# Changing a nanobody against a DUF1653 domain-containing protein

The target was a DUF1653 domain-containing protein: MSPTKFKPGDKVRCVGSRGYLFTTGKVYVVEKYIPETHHEHFTWPDYVSVVDDAGRRVECHASRFVRA

The starting nanobody, numbered sequentially rather than by an antibody scheme: QWQLVESGGGLVQAGGSLRLSCTASGFISDIAAMGWYRQTAGNEREWVAFINYFGSTTYADSVKGRFTISRDNAKNTVYLQMNSLKPEDTAVYYCAAFVRYLGAPYLYWGQGTPVTVSS

Backbone model:
Amino acid sequence: MSPTKFKPGDKVRCVGSRGYLFTTGKVYVVEKYIPETHHEHFTWPDYVSVVDDAGRRVECHASRFVRA
Amino acid sequence: QWQLVESGGGLVQAGGSLRLSCTASGFISDIAAMGWYRQTAGNEREWVAFINYFGSTTYADSVKGRFTISRDNAKNTVYLQMNSLKPEDTAVYYCAAFVRYLGAPYLYWGQGTPVTVSS
């Protein structure tokens, strides 16, 4: 089984907003999930794409969110 | 503007130590990993060490056991502790950062800091 933390459409709660236009505790909808990838000399951490409080699609570490 | 600022290079005798630092500033997306490459004249940059956001580390075989990479997430800074230095470690050391931005991966470089290890 592939370890997929989130999928498109999942509702997730922000637990880390620093540097982004997110509100801690607010629920967002996952638009895209990019899983961990081992490539070359390190492992890329997983990312998500969500719409921020300004209505812009942004990418960030998946660790900023937990399942709502 | 996105910047990587390096420090800590210099001249040291074989067997000595140096500590390199690199601070990232102005990045508008989460940084996936930071680390170091090095380069000698006429050659391609060579991977030295990386640390990802969660603290997982990798090292080139030529530096394992002698170099240690670490990260201070609060300061967006990575360090390379270089011990038991050898003349073959002489190079310009470049900080590197990998980010995802606008759907694509990007690699950013620092200015380079020269390290000379004399015998």
């Amino acid at each position: 089984m592939s370890p997929t933390k989130f999928k498109p459409g999942d509702k997730v709660r922000c637990v880390g907003s620093r540097g982004y236009l997110f509100t801690t505790g607010k629920v967002y909808v996952v638009e895209k999930y990019i899983p961990e990838t081992h490539h070359e000399h390190f492992t890329w951490p997983d990312y998500v794409s969500v719409v921020d409080d300004a209505g812009r699609r942004v990418e960030c570490h998946a660790s900023r969110f937990v399942r709502a | 503007q996105w910047q990587l600022v390096e420090s800590g290079g210099g001249l040291v005798q074989a067997g000595g130590s140096l500590r390199l630092s690199c601070t990232a500033s102005g990045f508008i997306s989460d940084i996936a990993a930071m680390g170091w490459y090095r380069q000698t004249a006429g050659n391609e940059r060579e991977w030295v060490a990386f640390i990802n956001y969660f603290g997982s580390t990798t090292y080139a075989d030529s530096v394992k056991g002698r170099f240690t990479i670490s990260r201070d997430n609060a300061k967006n800074t990575v360090y390379l502790q270089m011990n038991s230095l050898k003349p073959e470690d002489t190079a310009v050391y470049y900080c590197a950062a990998f980010v995802r931005y606008l759907g694509a991966p990007y690699l950013y470089w620092g200015q380079g800091t020269p390290v000379t290890v004399s015998s």

Every structure and effect on binding described here was computed, not measured.

## Round 1: I31L/V99I/L102D

The binder's I31, in CDR1, hydrogen-bonded through its backbone to target H61. In CDR3, V99 grazed target W44 and Y47, and L102 grazed target E59. With I31L/V99I/L102D, the binder was predicted to bind about as avidly as its parent, the starting design, which was retained. L31 kept the backbone bond, while I99 and D102 remained marginal, which probably explains the tolerance.

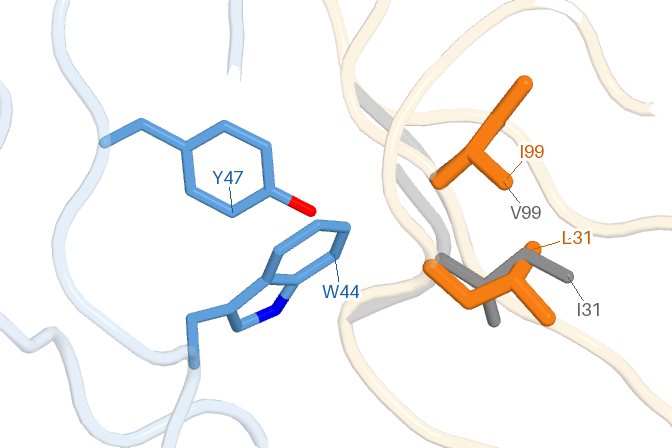
I31L and V99I near target W44 and Y47, with old side chains gray, new ones orange and target residues blue. These views use one predicted model apiece and draw its polar contacts as dashes; the text goes by what most predictions agree on, which may be fewer bonds.

## Round 2: S29M/A32L/F98I

The binder's A32 nestled against target W44, P45 and Y47, F98 rested on target F42 and W44, and S29 brushed target Y20 and E59. Following S29M/A32L/F98I, the modelled complex was far less stable than the parent's. The variant could not be placed reliably. Leucine may have overfilled alanine's space, or isoleucine may have lost aromatic packing.

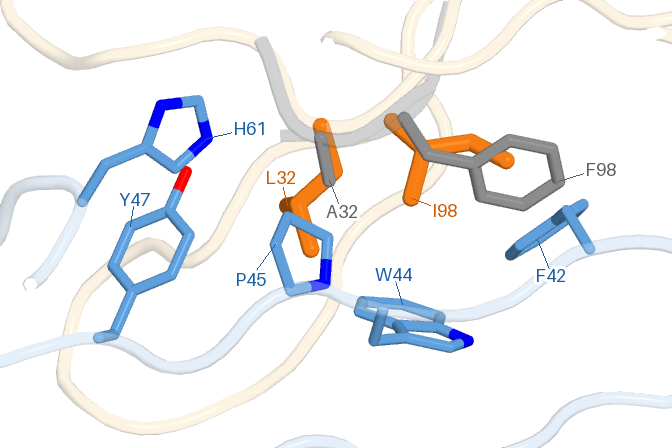
A32L and F98I with target F42, W44, P45 and Y47.

## Round 3: D30S/F54R

In CDR1, D30 formed a salt bridge with target R64 amid contacts with target Y20, Y47, C60 and H61. In CDR2, F54 lay against target P45 and S63. The computed call on D30S/F54R was far worse than the parent. No dependable structure emerged, but serine cannot supply the charge pair, and arginine may have been a poor substitute for a ring against proline.

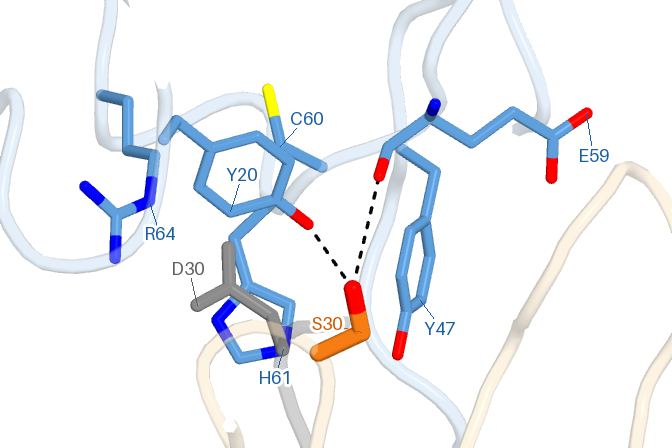
D30S among target Y20, Y47, H61 and R64.

## Round 4: A33W/R100Y

The binder's A33 touched target F42, and R100 stretched across target I34, W44 and Y47. When A33W/R100Y was applied, predicted binding went down. W33 reached target T43 and bonded to its backbone, while binder N52 lost its own bond there and binder T58 stopped packing against target H41. Y100 kept target I34 and Y47 but not W44, and binder L102 gained a backbone bond to target E59. The bulky tryptophan may have displaced CDR2, though neither change was isolated.

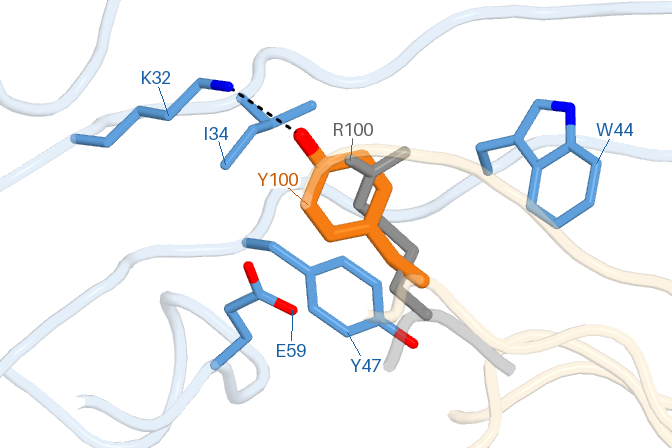
R100Y beside target I34, W44 and Y47.

## Round 5: I28R/I31P/Y53S

The binder's I28 skimmed target Y20, while I31 and Y53 met target H61 through a backbone bond and packing, respectively. The expected effect of I28R/I31P/Y53S was weaker binding than the parent's. The new contacts were uncertain. Proline lacks a backbone NH and could have distorted CDR1, and serine offers much less surface than tyrosine.

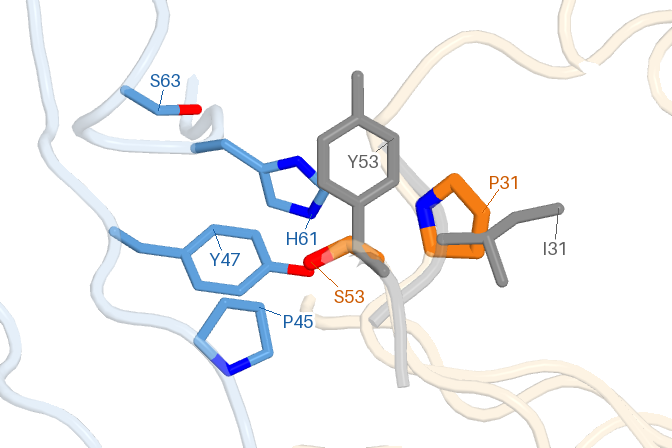
I31P and Y53S near target P45, Y47 and H61.

## Round 6: I28F/Y53Q/F98W

The binder's I28 sat at the edge of target Y20, Y53 against target H61, and F98 against target F42 and W44. Carrying I28F/Y53Q/F98W, the binder was predicted to bind much as before, and the parent stayed. F28 remained peripheral, Q53 hydrogen-bonded to target H61 and S63, and W98 extended to target H39 and E40. The extra contacts brought no evident gain, perhaps because burying polar groups costs them their bonds to water.

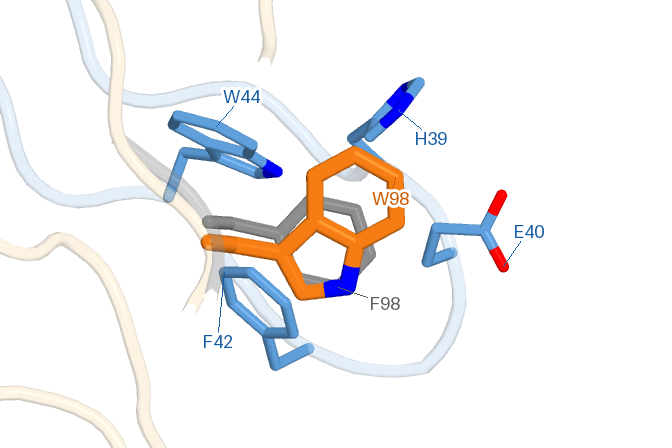
F98W with target H39, E40, F42 and W44.

## Round 7: D30N/L102K

The binder's D30 paired with target R64, whereas L102 hardly met target E59. With D30N/L102K, the binder was expected to bind far less avidly than the parent. No trustworthy arrangement was found. Asparagine has nearly aspartate's shape without its charge, which points toward the salt bridge, although the lysine could also have contributed.

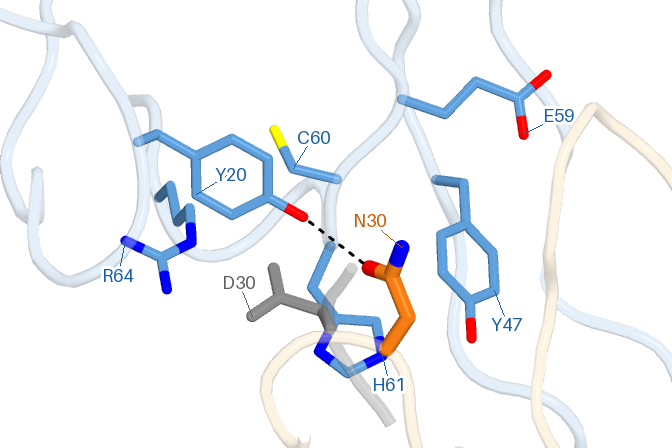
D30N among target Y20, Y47, H61 and R64.

## Round 8: F54Y/V99A

The binder's F54 leaned on target P45 and S63, and V99 lightly touched target W44 and Y47. Following F54Y/V99A, the modelled complex was more stable, and this variant became the parent. Y54 kept target P45 and added packing and a hydrogen bond with target E36, while binder Y53 also settled onto P45. A99 stayed marginal. A plausible reason is that the hydroxyl reached a carboxylate without sacrificing ring packing, though V99A may have helped.

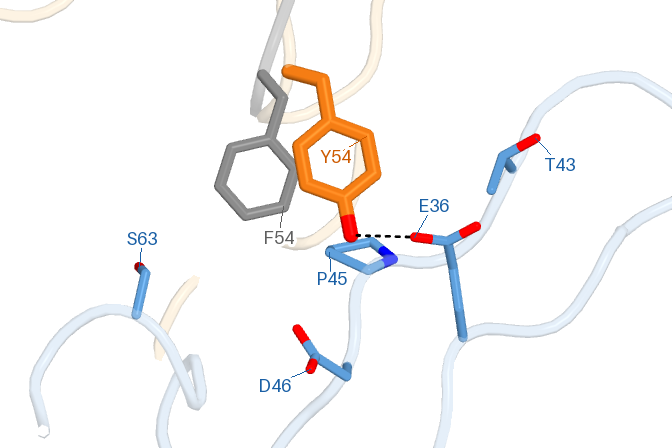
F54Y beside target E36, P45 and S63.

## Round 9: D30N/A33L/N52Q

The binder's D30 engaged target R64, A33 and N52 both touched target F42, and N52 bonded to the backbone of target T43. For D30N/A33L/N52Q, the computed verdict was far worse than the new parent. The binder's position was unresolved. D30N had now accompanied large losses with different partners, strengthening the case for its charge, but the larger L33 and Q52 might also have crowded the interface.

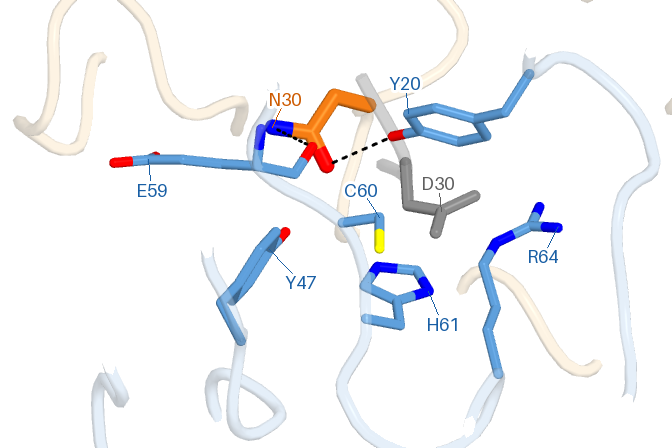
D30N with target Y20, C60, H61 and R64.

## Round 10: I31V/A99P

The binder's I31 held target H61 by a backbone bond, and A99 only brushed target W44. With I31V/A99P applied, predicted binding fell sharply. There was no reliable structure, and the old contacts do not explain the loss. Proline may have disrupted the CDR3 backbone between the binder's F98 and R100, both interface residues.

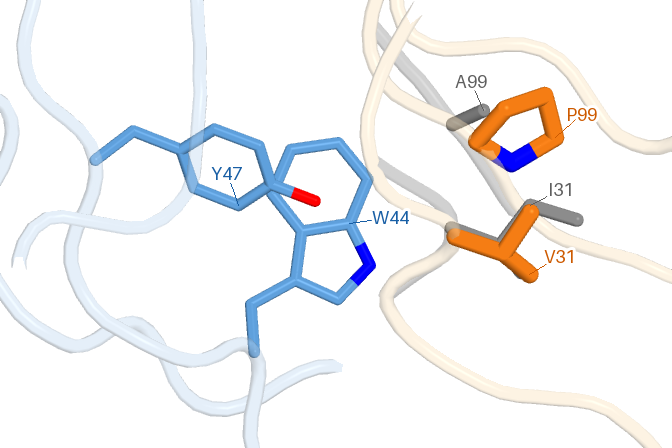
I31V and A99P near target W44 and Y47.

## Round 11: Y53F/L102G

The binder's Y53 covered target P45 and H61 and, in this parent, hydrogen-bonded to target S63. Binder L102 grazed target E59. The predicted effect of Y53F/L102G was stronger binding, so both changes were carried forward. F53 kept the packing without the hydrogen bond, G102 made no lasting contact, and binder G103 lost its backbone bond to target E59. These contacts do not account for the gain; a less polar ring or a freer CDR3 turn might.

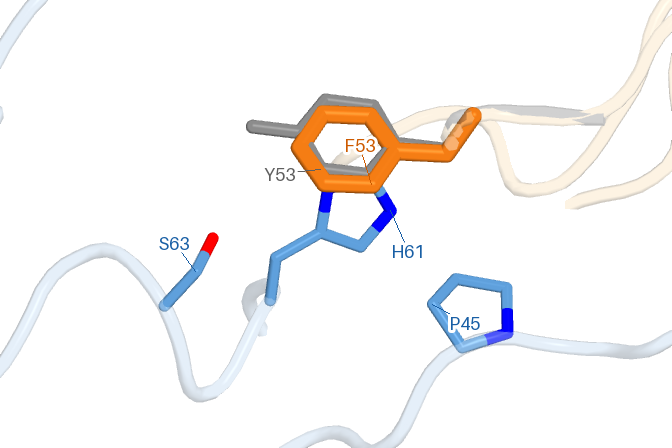
Y53F beside target P45, H61 and S63.

## Round 12: R100Y/Y106N/L107V

The binder's R100 lay across target I34, W44 and Y47 and formed a salt bridge with target E59, but sat near the positive target K32. Binder Y106 skimmed target W44, and L107 had no regular partner. Carrying R100Y/Y106N/L107V, the binder was predicted to bind more readily and became the parent.

Y100 hydrogen-bonded to target K32, packed against I34, Y47 and E59, and made a backbone bond to Y47. Binder G102 and G103 gained backbone bonds to target E59, and binder F50 replaced T58 in packing against target H41. N106 and V107 stayed peripheral. Exchanging charge repulsion for a hydrogen bond probably helped. Since R100Y was also part of the loss in round 4, any benefit either depended on its surroundings or was outweighed there by A33W.

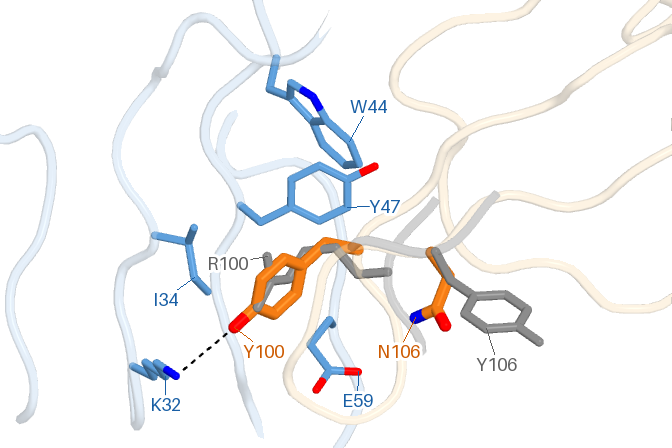
R100Y and Y106N with target K32, I34, W44, Y47 and E59.

## Round 13: I31R/G102N/N106I

The binder's I31 and G102 made backbone bonds to target H61 and E59, respectively, and N106 grazed target W44. With I31R/G102N/N106I, the binder was expected to bind far less avidly than the parent. Its placement was uncertain. Arginine may not have fitted within CDR1, or asparagine may have disfavored the turn that glycine allowed.

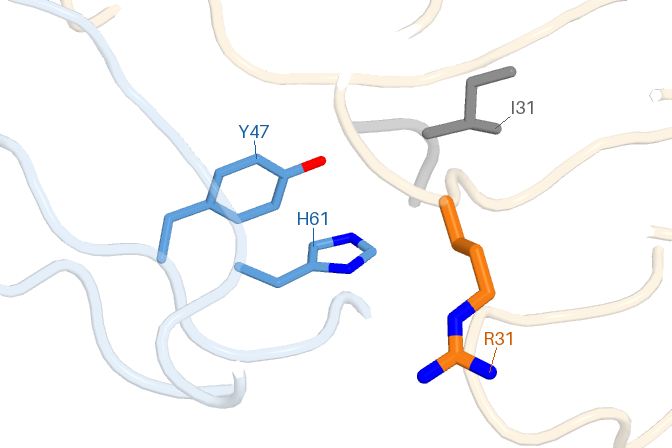
I31R near target Y47 and H61, with the variant laid onto the parent's pose.

## Round 14: N52H/F98M

The binder's N52 touched target F42 and bonded to the backbone of target T43, while F98 rested on target F42 and W44. Following N52H/F98M, the modelled complex was less stable. M98 kept the same partners, and H52 kept the bond but shifted its packing to target P45. Binder F53 lost P45, and binder Y54 lost target E36. Histidine may therefore have dislodged its CDR2 neighbors, while methionine may have packed less well than a ring.

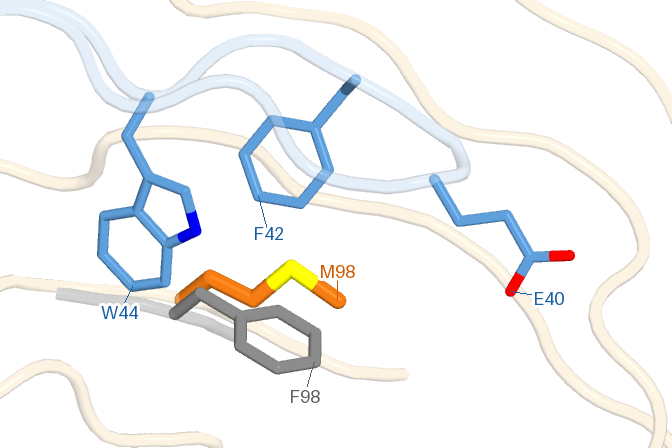
F98M beside target E40, F42 and W44.

## Round 15: I31V/F53N/Y54D

The binder's I31 bonded to target H61, F53 covered target P45 and H61, and Y54 engaged target E36 and P45. The computed call on I31V/F53N/Y54D was worse than the parent. V31 and N53 kept their partners and binder T58 regained packing with target H41, but D54 made no sustained contact. Aspartate removed a ring and was probably repelled by target E36. The intact bond at V31 also suggested that proline had been the larger problem in round 10.

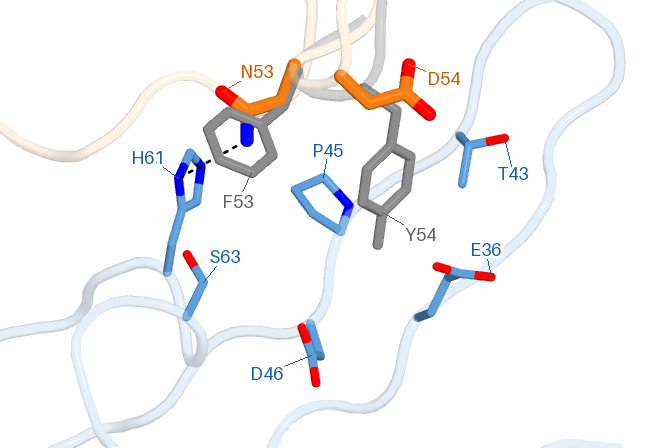
F53N and Y54D near target E36, P45 and H61.

## Round 16: F27M/F50N

The binder's F27 brushed target G19, and F50 lay against target H41 and F42. When F27M/F50N was applied, predicted binding stayed about flat, and the parent was kept. M27 had no persistent contact. N50 retained target F42 and exchanged H41 packing for a bond to the backbone of target E40, while binder S29 gained one to the backbone of target E59. The polar gains may have offset the lost packing.

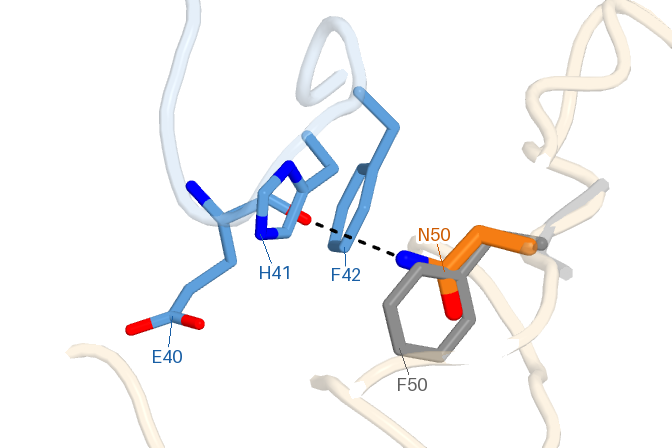
F50N beside target E40, H41 and F42.

## Round 17: D30M/A32W

The binder's D30 tied CDR1 to target Y20, Y47, H61 and R64, and A32 fitted against target W44, P45 and Y47. The expected effect of D30M/A32W was far weaker binding. No convincing structure resulted. Methionine removed the charge and tryptophan was probably too large, so either could have sufficed.

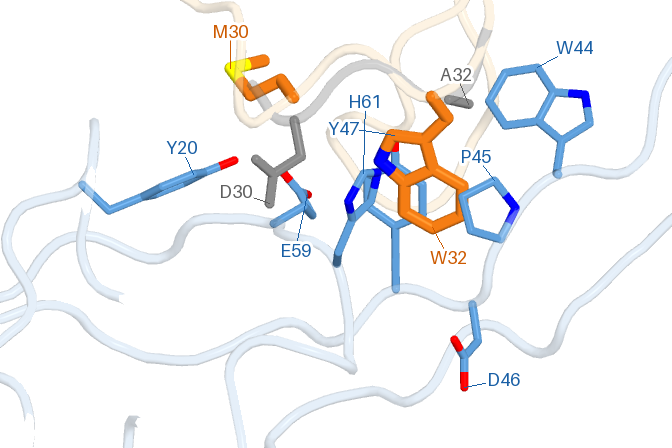
D30M and A32W near target Y20, W44, P45, Y47 and H61, with the variant laid onto the parent's pose.

## Round 18: A33V/F50I

The binder's A33 and F50 both touched target F42, with F50 also reaching target H41. Carrying A33V/F50I, the binder was predicted to bind less readily than the parent. Both new residues kept F42, but I50 lost H41. Binder I31 also lost its bond to target H61, and binder N52 and F53 lost packing with target F42 and P45, respectively. Branching close to the backbone may have nudged both loops out of position.

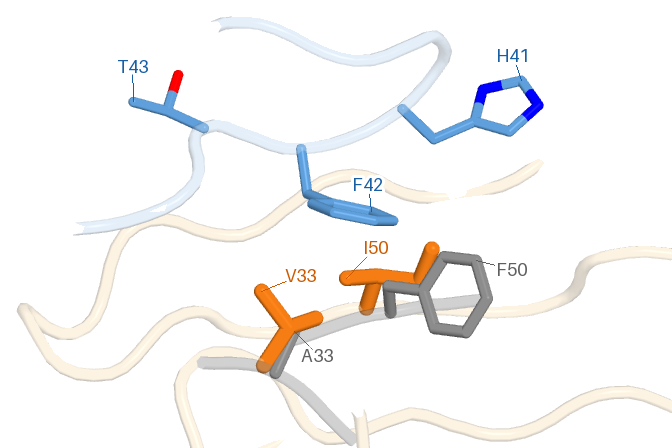
A33V and F50I with target H41, F42 and T43.

## The resulting design

The best design came from round 12 and carried Y53F/F54Y/V99A/R100Y/L102G/Y106N/L107V. It was predicted to bind far better than the start, with a confidently modelled interface.

Its sequence: QWQLVESGGGLVQAGGSLRLSCTASGFISDIAAMGWYRQTAGNEREWVAFINFYGSTTYADSVKGRFTISRDNAKNTVYLQMNSLKPEDTAVYYCAAFAYYGGAPNVYWGQGTPVTVSS

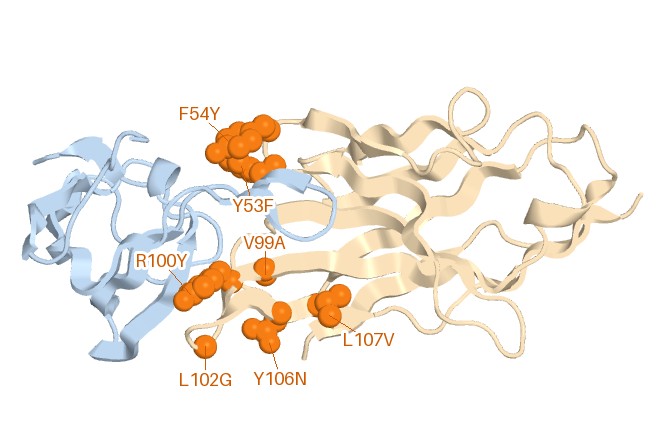
The whole final complex, with the target pale blue, the binder pale orange and side chains that differ from the start as orange spheres.

## What this target wants from a binder

In CDR1, the predictions favored aspartate at 30, facing target R64, and alanines at 32 and 33 against the target's F42, W44, P45 and Y47. Position 31 bonded through its backbone and tolerated leucine.

In CDR2, they favored N52 against the backbone of target T43, phenylalanine at 53 over target P45 and H61, and tyrosine at 54 reaching target E36. Position 50 accepted phenylalanine or asparagine, while binder W47 and T58, never varied, held target H41.

In CDR3, they favored an aromatic residue at 98 against target F42 and W44, tyrosine at 100 beside target K32, and glycines at 102 and 103 offering their backbones to target E59. The unvaried binder P105 rested on target W44.

Because changes always came in groups, these single-position preferences remained inferences. Taken together, the predictions argued against removing the binder's charge at 30, enlarging 32, 33 or 52, putting proline at 31 or 99, or introducing charge at 31 or 54.